# Nanobody contacts on a BrnT family toxin

A histidine stands out on one strand of this BrnT family toxin, a polar ring in a site made largely of leucines and valines. The site also takes in neighbouring strands, part of a helix and the N-terminus of this bacterial protein. Every structure and every effect on binding described here is predicted by computation, not measured.

Target sequence: MSVVDGFDWDDGNWPKCARHGVTREEIEAALLGEPYVLPDRTGLAGEVRLNAVGRSRDGRHLFIVFTLRQRGGRHLLRPISARYMHAKEIAHYERHQKARRRET

Starting nanobody (VHH): EVQLVESGGGVVQPGRSLRLSCAASGFTLGYVTMSWVRQAPGKGLEWIGDINLLGEANYNPSLKSLVTISRDDSTNTLYLQMNSLRAEDTAIYYCAKSGWLKRGNYDLWGKGTLVTVSS

Predicted structure:
């Protein structure tokens, strides 16, 4: 059973949220998979934004900023920005994930 | 290590209130649905309620007026407030974690904390 009913896409976030060829399908796969949602929250006044590292079906690492919206009784994920991660970022991320597993 | 640890149980008199805590480590509990479930002696598991990543709580209708679920993101702690306790509320109380974007289907359970309601 899912807590969310889908994605909130409109002219306010698509295609402008995506950088350098990131597709809607890649964003959705990354967020519906098991992304790592960073503990730090960000946001503009009145709207909390969450940061996640997720994977496309092809295994590419994406960094996605998103928020949660309620529309007509439905709970939706709303992507705000999405980009592929650079090799150095991936290396730092992978080291962080390895260290975190050892601490637990 | 991903863990849930309940605390705050004990012996309380009927009619009193009690707040249980569930401390999470190894993950951010505010990003998943967290649930409270209890088991009275000789009974099966009874779902009390849950709180989703949006902060919206849902409750077992038979308990709705007696319980409140909340969380504190700064301490990564889930709470269950129970009011007007009765002998039938004697149970082991567990917190449980659902997977990303899931409700139910618990993939992590705490050890439980015992609440005994006795005069």
């Amino acid at each position: 059973m899912s807590v969310v009913d889908g994605f909130d896409w409109d002219d306010g976030n698509w295609p402008k949220c995506a950088r350098h060829g990131v597709t809607r399908e890649e964003i959705e796969a990354a967020l519906l998979g098991e992304p790592y949602v960073l503990p730090d929250r960000t946001g503009l006044a009145g709207e909390v934004r969450l940061n996640a590292v997720g994977r496309s079906r092809d295994g590419r690492h994406l960094f996605i900023v998103f928020t949660l919206r309620q529309r007509g009784g439905r709970h939706l994920l709303r992507p705000i920005s999405a980009r592929y991660m650079h090799a150095k970022e991936i290396a730092h991320y992978e080291r962080h994930q390895k260290a975190r597993r050892r601490e637990t | 290590e991903v863990q849930l640890v309940e605390s705050g149980g004990g012996v309380v008199q009927p009619g009193r209130s009690l707040r249980l805590s569930c401390a999470a480590s190894g993950f951010t509990l505010g990003y998943v649905t967290m649930s409270w479930v209890r088991q009275a002696p000789g009974k099966g598991l009874e779902w009390i309620g849950d709180i989703n990543l949006l902060g919206e709580a849902n409750y077992n209708p038979s308990l709705k007026s007696l319980v409140t679920i909340s969380r504190d993101d700064s301490t990564n702690t889930l709470y269950l407030q129970m009011n007007s306790l009765r002998a039938e509320d004697t149970a082991i109380y567990y917190c449980a974690k659902s997977g990303w974007l899931k409700r139910g289907n618990y993939d992590l359970w705490g050890k439980g904390t015992l609440v005994t309601v006795s005069s």

Residues are numbered sequentially along each chain, not by an antibody scheme. Each variant is built on, and compared with, the parent sequence, meaning the best design up to that point.

## CDR1 and CDR3 along the target's strands and helix

Y31L replaces a tyrosine in the binder's CDR1. Its contacts are unknown, because the starting design has no reliable placement on the target. The modelled interface improves, and Y31L is carried forward. The leucine rests against target V37, L38 and L50, where a compact aliphatic side chain probably fits more readily than a long ring with a polar tip.

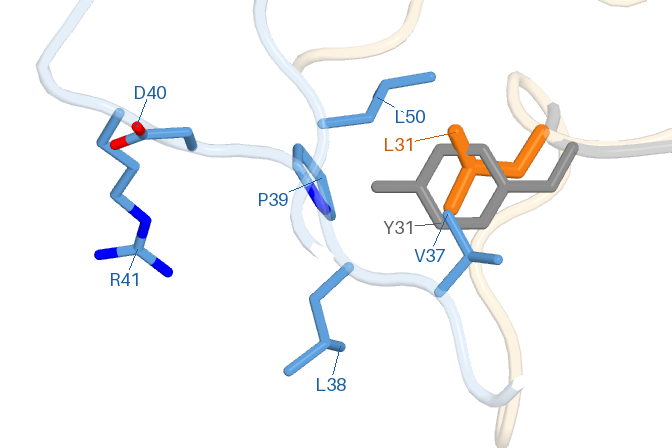
Y31L beside target V37, L38, P39 and L50, with the old side chain in gray, the new one in orange and target residues in blue. The close-ups each come from a single predicted structure, whose polar contacts are dashed; only those that persist from model to model count as bonds in the text.

W100Y changes a CDR3 tryptophan that lies against target P35, V37 and F66 and hydrogen-bonds to the backbone of target L31. The substitution is predicted to weaken binding greatly, and the parent sequence stays. The variant cannot be placed with confidence. Tyrosine is aromatic too, but it probably cannot both cover this patch and put a hydrogen-bond donor where the indole NH sits.

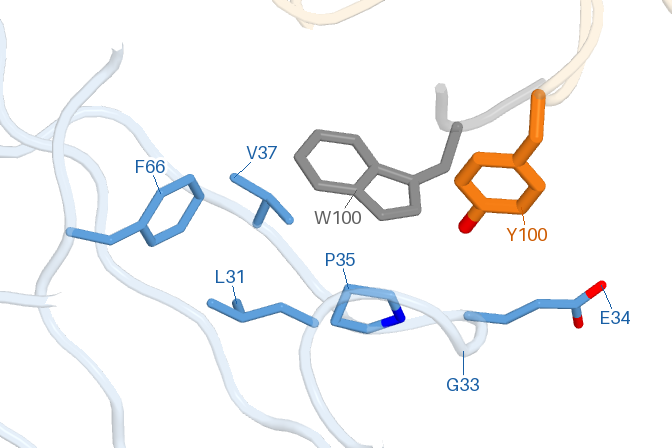
W100Y laid onto the parent's pose, near target L31, P35, V37 and F66.

L31F+L101H+R103Y alters both loops. Binder L31 touches target V37, L38 and L50; binder L101 touches target V4 and forms a backbone-to-backbone hydrogen bond with V3; binder R103 pairs likewise with target M1. This is a far poorer predicted binder and is set aside. It has no dependable pose to inspect, and no single substitution can be blamed.

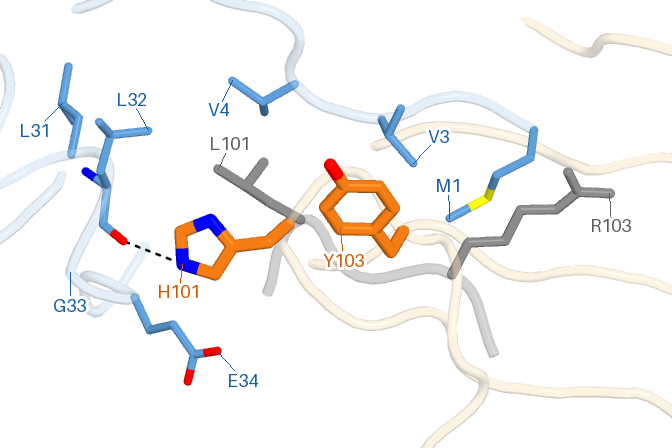
L101H and R103Y with target M1, V3, V4, L31 and L32.

## CDR2 and the pocket by the target's N-terminus

L54W enlarges a CDR2 leucine that contacts target L68 and H75. The modelled interface improves greatly, and W54 joins the parent sequence. The tryptophan keeps those partners, reaches target V3, V4, R69, L76 and L77, and hydrogen-bonds to the backbone of R69 and L76. Elsewhere, binder L101 gains target L32 and binder R103 gains target V3, while binder L53 loses target L68. The indole appears to fill a pocket between the strands and the N-terminal segment that leucine only partly occupies.

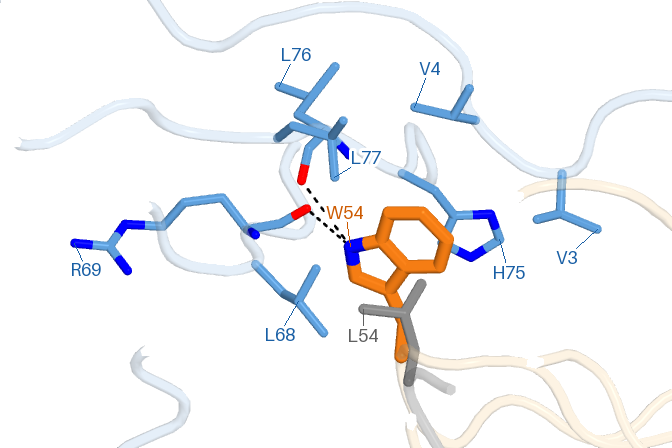
L54W among target V3, V4, L68, R69, H75, L76 and L77.

T33I+W54E+R103F changes that tryptophan, a CDR1 threonine that grazes target V3, and the arginine beside target M1 and V3. Predicted binding weakens sharply, and the parent sequence is kept. No trustworthy pose emerges. A carboxylate in a largely nonpolar pocket is a plausible cause, though the other substitutions may contribute.

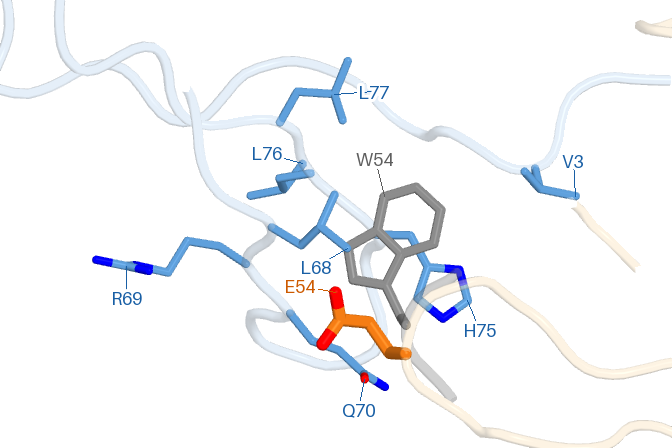
W54E laid onto the parent's pose, near target V3, L68, R69, H75 and L76.

W54Y+L101V+R103G replaces the pocket tryptophan and the CDR3 residues that hydrogen-bond along target M1, S2 and V3. The modelled interface deteriorates severely, so the variant is dropped. Its position on the target is unresolved. Each new side chain is smaller and glycine adds flexibility, so lost packing and a looser loop may act together.

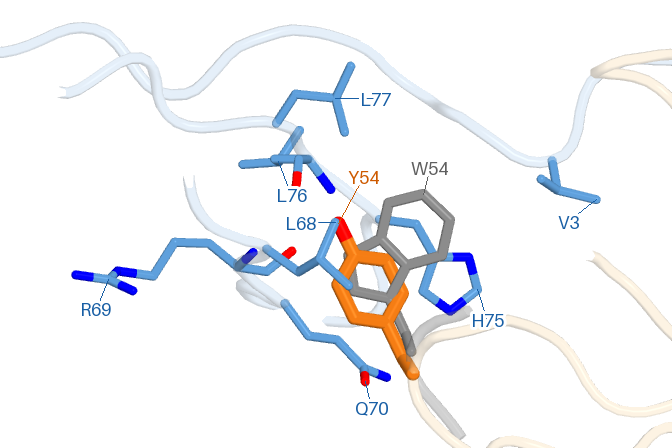
W54Y superimposed on the parent's pose, with target V3, L68, R69, H75 and L77.

W54S+E56L+R103Y changes the tryptophan, a CDR2 glutamate hydrogen-bonded to target H75, and the arginine paired with target M1. The result is a much poorer predicted binder and is not retained. It lacks a reliable placement. Serine would leave most of the pocket empty, and a leucine side chain cannot hydrogen-bond to histidine, but these effects are not separated here.

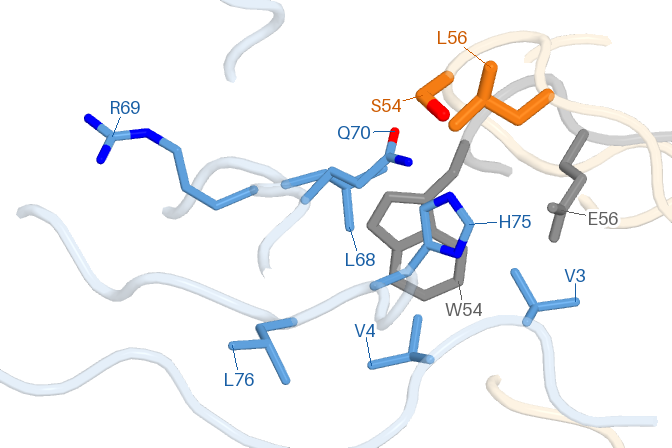
W54S and E56L near target V3, L68, Q70 and H75.

## CDR1 at the edge of the site

T28M lengthens a CDR1 residue that leans on target P39. Predicted binding is essentially unchanged, and the parent sequence keeps threonine. Methionine meets the same proline, while binder L31 loses touch with target L38 and P39. The longer side chain finds no new partner, which may be why it brings no benefit.

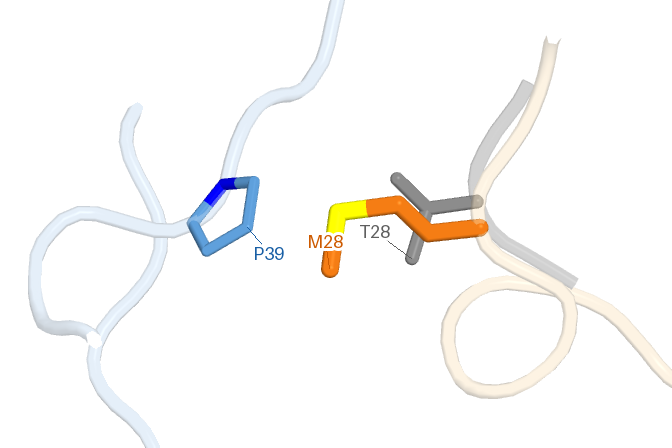
T28M beside target P39.

L31Y+N58D+N105T restores the starting tyrosine where leucine contacts target V37, L38, P39 and L50. Binder N58 has no persistent partner, and binder N105 only brushes target M1. The modelled interface holds about level, and the parent sequence stays. Y31 touches target V37 and L50, while D58 and T105 make no lasting contact. Leucine's earlier advantage may matter less once W54 anchors the binder, although the accompanying substitutions could mask a cost.

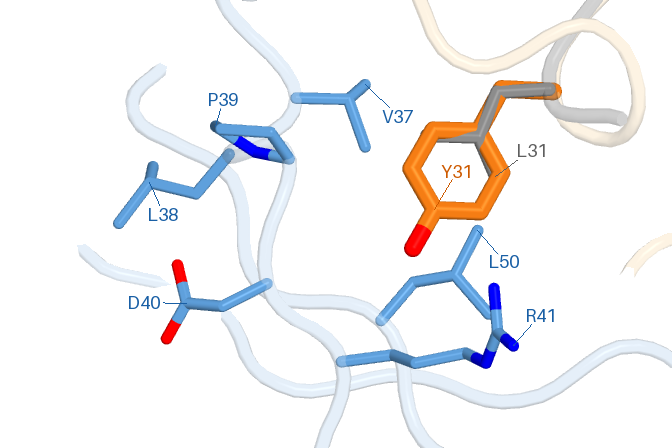
L31Y with target V37, L38, P39 and L50.

## The tryptophan sites of CDR2 and CDR3

W54R+E56Y+W100I replaces the tryptophan in the pocket at target L68, the glutamate bonded to target H75, and the tryptophan over target P35, V37 and F66. The combination is predicted to weaken binding greatly and is discarded. No settled pose remains. Removing both indoles probably costs much of the buried surface, and arginine brings charge to a mostly nonpolar pocket.

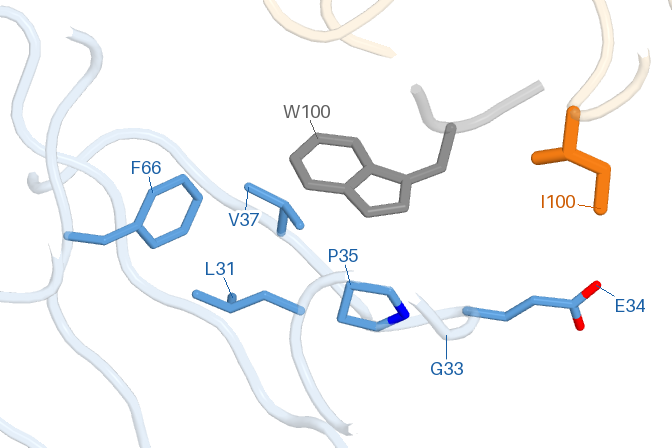
W100I laid onto the parent's pose, near target L31, P35, V37 and F66.

W54E alone changes the residue that spans the pocket and bonds to the backbone of target R69 and L76. The modelled interface deteriorates sharply, and tryptophan stays. The variant has no credible placement, so this substitution is enough to disrupt the model without T33I or R103F. Glutamate likely pays heavily to shed its water while replacing little of the ring's packing.

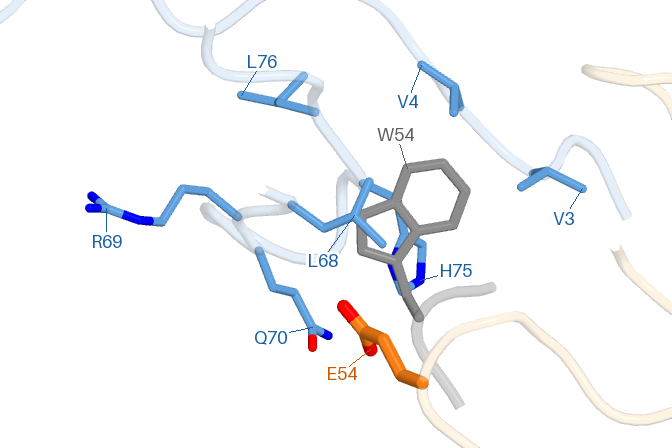
W54E among target V3, V4, L68, R69, H75 and L76.

L31Y+N52Y+W100M involves every CDR. Binder L31 sits by target V37 and L50, binder N52 skims target H75, and binder W100 covers the patch around target F66. This is a far poorer predicted binder, and the parent sequence stands. Its pose is uncertain. Since Y31 is tolerated in another variant of this parent, suspicion falls on the lost indole, the added bulk at position 52, or both.

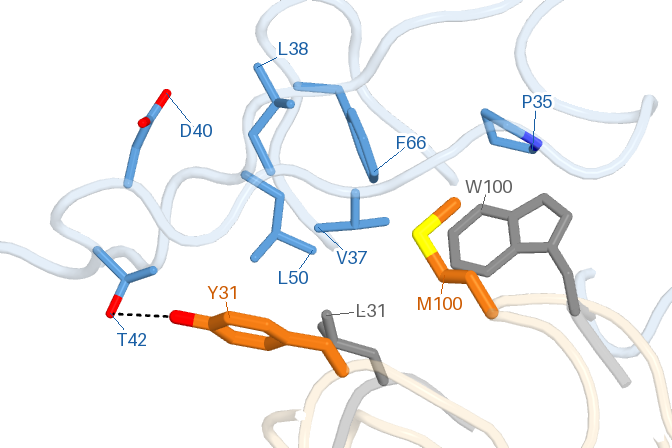
W100M and L31Y with target P35, V37, L38, L50 and F66.

W100V changes only the residue that covers target P35, V37 and F66 and bonds to the backbone of target L31. Predicted binding falls steeply, and the substitution is rejected. The model finds no convincing arrangement. Nonpolar character alone seems insufficient here, as valine has neither the indole's reach nor its hydrogen-bond donor.

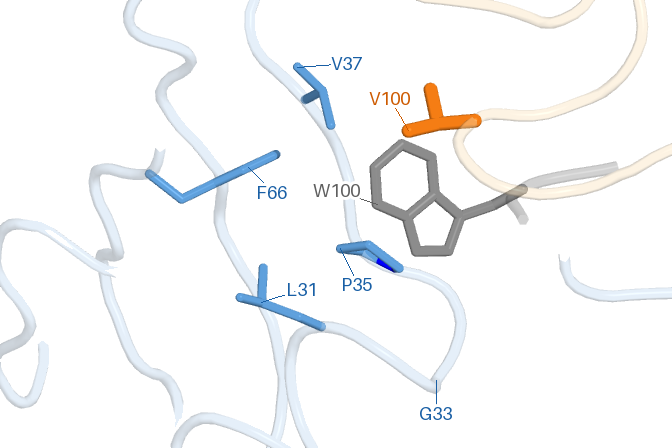
W100V near target L31, P35, V37 and F66.

## CDR3 along the target's N-terminal segment

L101M replaces a binder leucine that contacts target V4 and L32 while its backbone hydrogen-bonds to target S2 and V3. The modelled interface deteriorates, and leucine is kept. Methionine touches target V4 and L77, but the L32 contact and the hydrogen bonds are gone. The branched leucine may be better at seating the loop against the target's N-terminal segment.

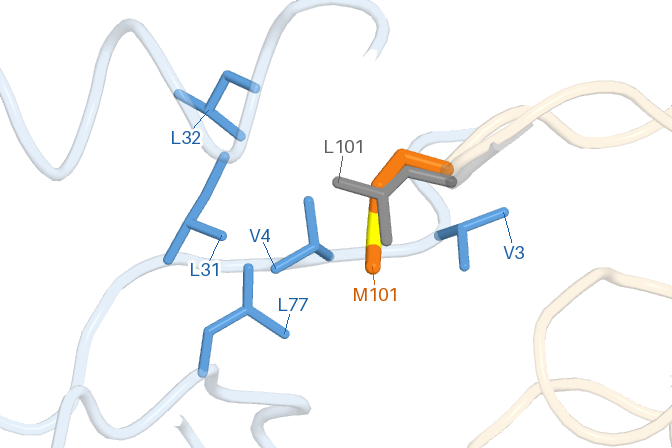
L101M with target V3, V4, L32 and L77.

N52E+L101M+R103Q combines that substitution with changes to the asparagine that skims target H75 and the arginine lying along target M1 and V3. It is predicted to weaken binding greatly and is not carried forward. Binder E52 gains a hydrogen bond to target H75. M101 retains target V4 and, this time, the backbone bond to V3, but again lacks S2 and L32. Q103 only grazes target M1 and V3. A looser hold on the N-terminus may outweigh the new bond.

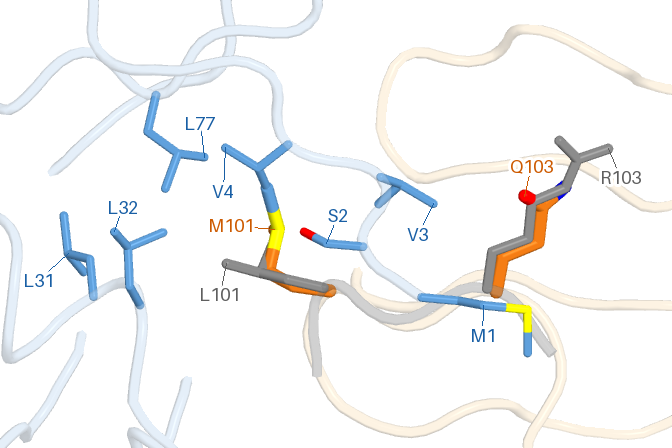
L101M and R103Q alongside target M1, S2, V3, V4 and L32.

## CDR2 around target H75

V32Y+E56T+G99K changes the glutamate hydrogen-bonded to target H75, together with a CDR1 valine and a CDR3 glycine that have no stable target partner. The variant is a better predicted binder and becomes the parent sequence. T56 keeps a hydrogen bond to target H75 and also nestles against it, and binder L53 regains target L68. Y32 and K99 make no consistent contact. The shorter threonine may let CDR2 sit closer, but the other substitutions could shape the loops, so credit belongs to the set.

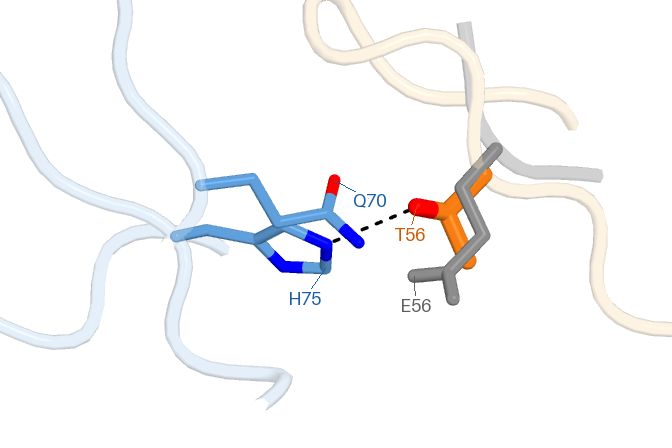
E56T beside target Q70 and H75.

W54F+L101Y+R103I replaces the pocket tryptophan, the leucine against target V4 and L32, and the arginine along target M1 and V3. The modelled interface deteriorates greatly, leaving the parent sequence in place. F54 occupies much of the pocket and bonds through its backbone to target Q70, but loses target R69 and L77 and the hydrogen bond to L76. Y101 and I103 preserve the backbone pairing with target V3 and M1, and Y101 adds a bond to the backbone of target L32. The missing indole may matter, but these contacts do not explain so large a decline.

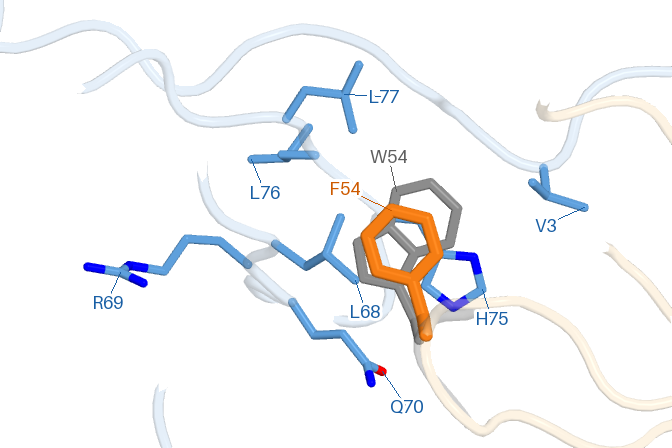
W54F among target V3, L68, R69, Q70, H75 and L76.

W54L returns the starting leucine to the position where tryptophan bridges the target's N-terminal segment and strands. Predicted binding weakens greatly, and W54 is retained. Leucine reaches only target L68 and H75, with no hydrogen bonds to the backbone. Binder T56 also loses its hold on target H75, although binder L101 gains packing against target V3. The tryptophan thus appears both to fill the pocket and to position its CDR2 neighbour.

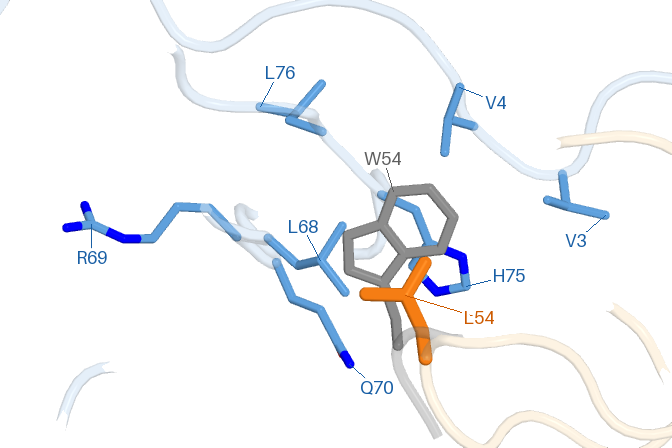
W54L with target V3, V4, L68, R69, H75 and L76.

## The whole interface

The best design in the series carries Y31L+V32Y+L54W+E56T+G99K. It is a far better predicted binder than the start, and its interface is modelled with confidence.

Final sequence: EVQLVESGGGVVQPGRSLRLSCAASGFTLGLYTMSWVRQAPGKGLEWIGDINLWGTANYNPSLKSLVTISRDDSTNTLYLQMNSLRAEDTAIYYCAKSKWLKRGNYDLWGKGTLVTVSS

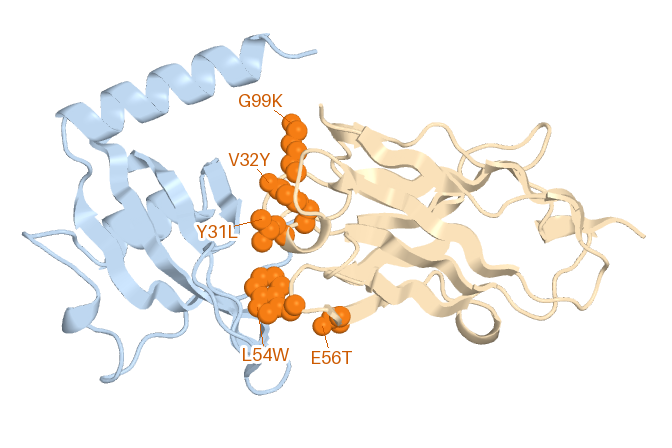
The final complex, with the target in pale blue, the binder in pale orange and side chains that differ from the start as orange spheres.

The predictions favor a binder anchored by tryptophans at positions 54 and 100, each combining broad nonpolar packing with hydrogen bonding to the target's backbone. W54 fills the pocket lined by target V3, V4, L68, R69 and H75 through L77. W100 covers target P35, V37 and F66 and bonds to target L31.

Around these anchors, the models favor binder L101 and R103, whose backbones pair with the target's N-terminal segment, although position 103 is never varied alone. Leucine suits binder position 31, against target V37, L38 and L50, with tyrosine tolerated in one variant containing W54. At position 56, a small hydrogen-bonding side chain suits target H75, with the caveat that T56 is favored only as tested, alongside Y32 and K99. Binder positions 28, 58 and 105 appear more permissive.

The predictions argue against smaller or charged residues at position 54, against tyrosine or aliphatic residues at position 100, and against substitutions that loosen CDR3 from the target's N-terminus. In these variants, an added hydrogen bond elsewhere does not make up for such losses.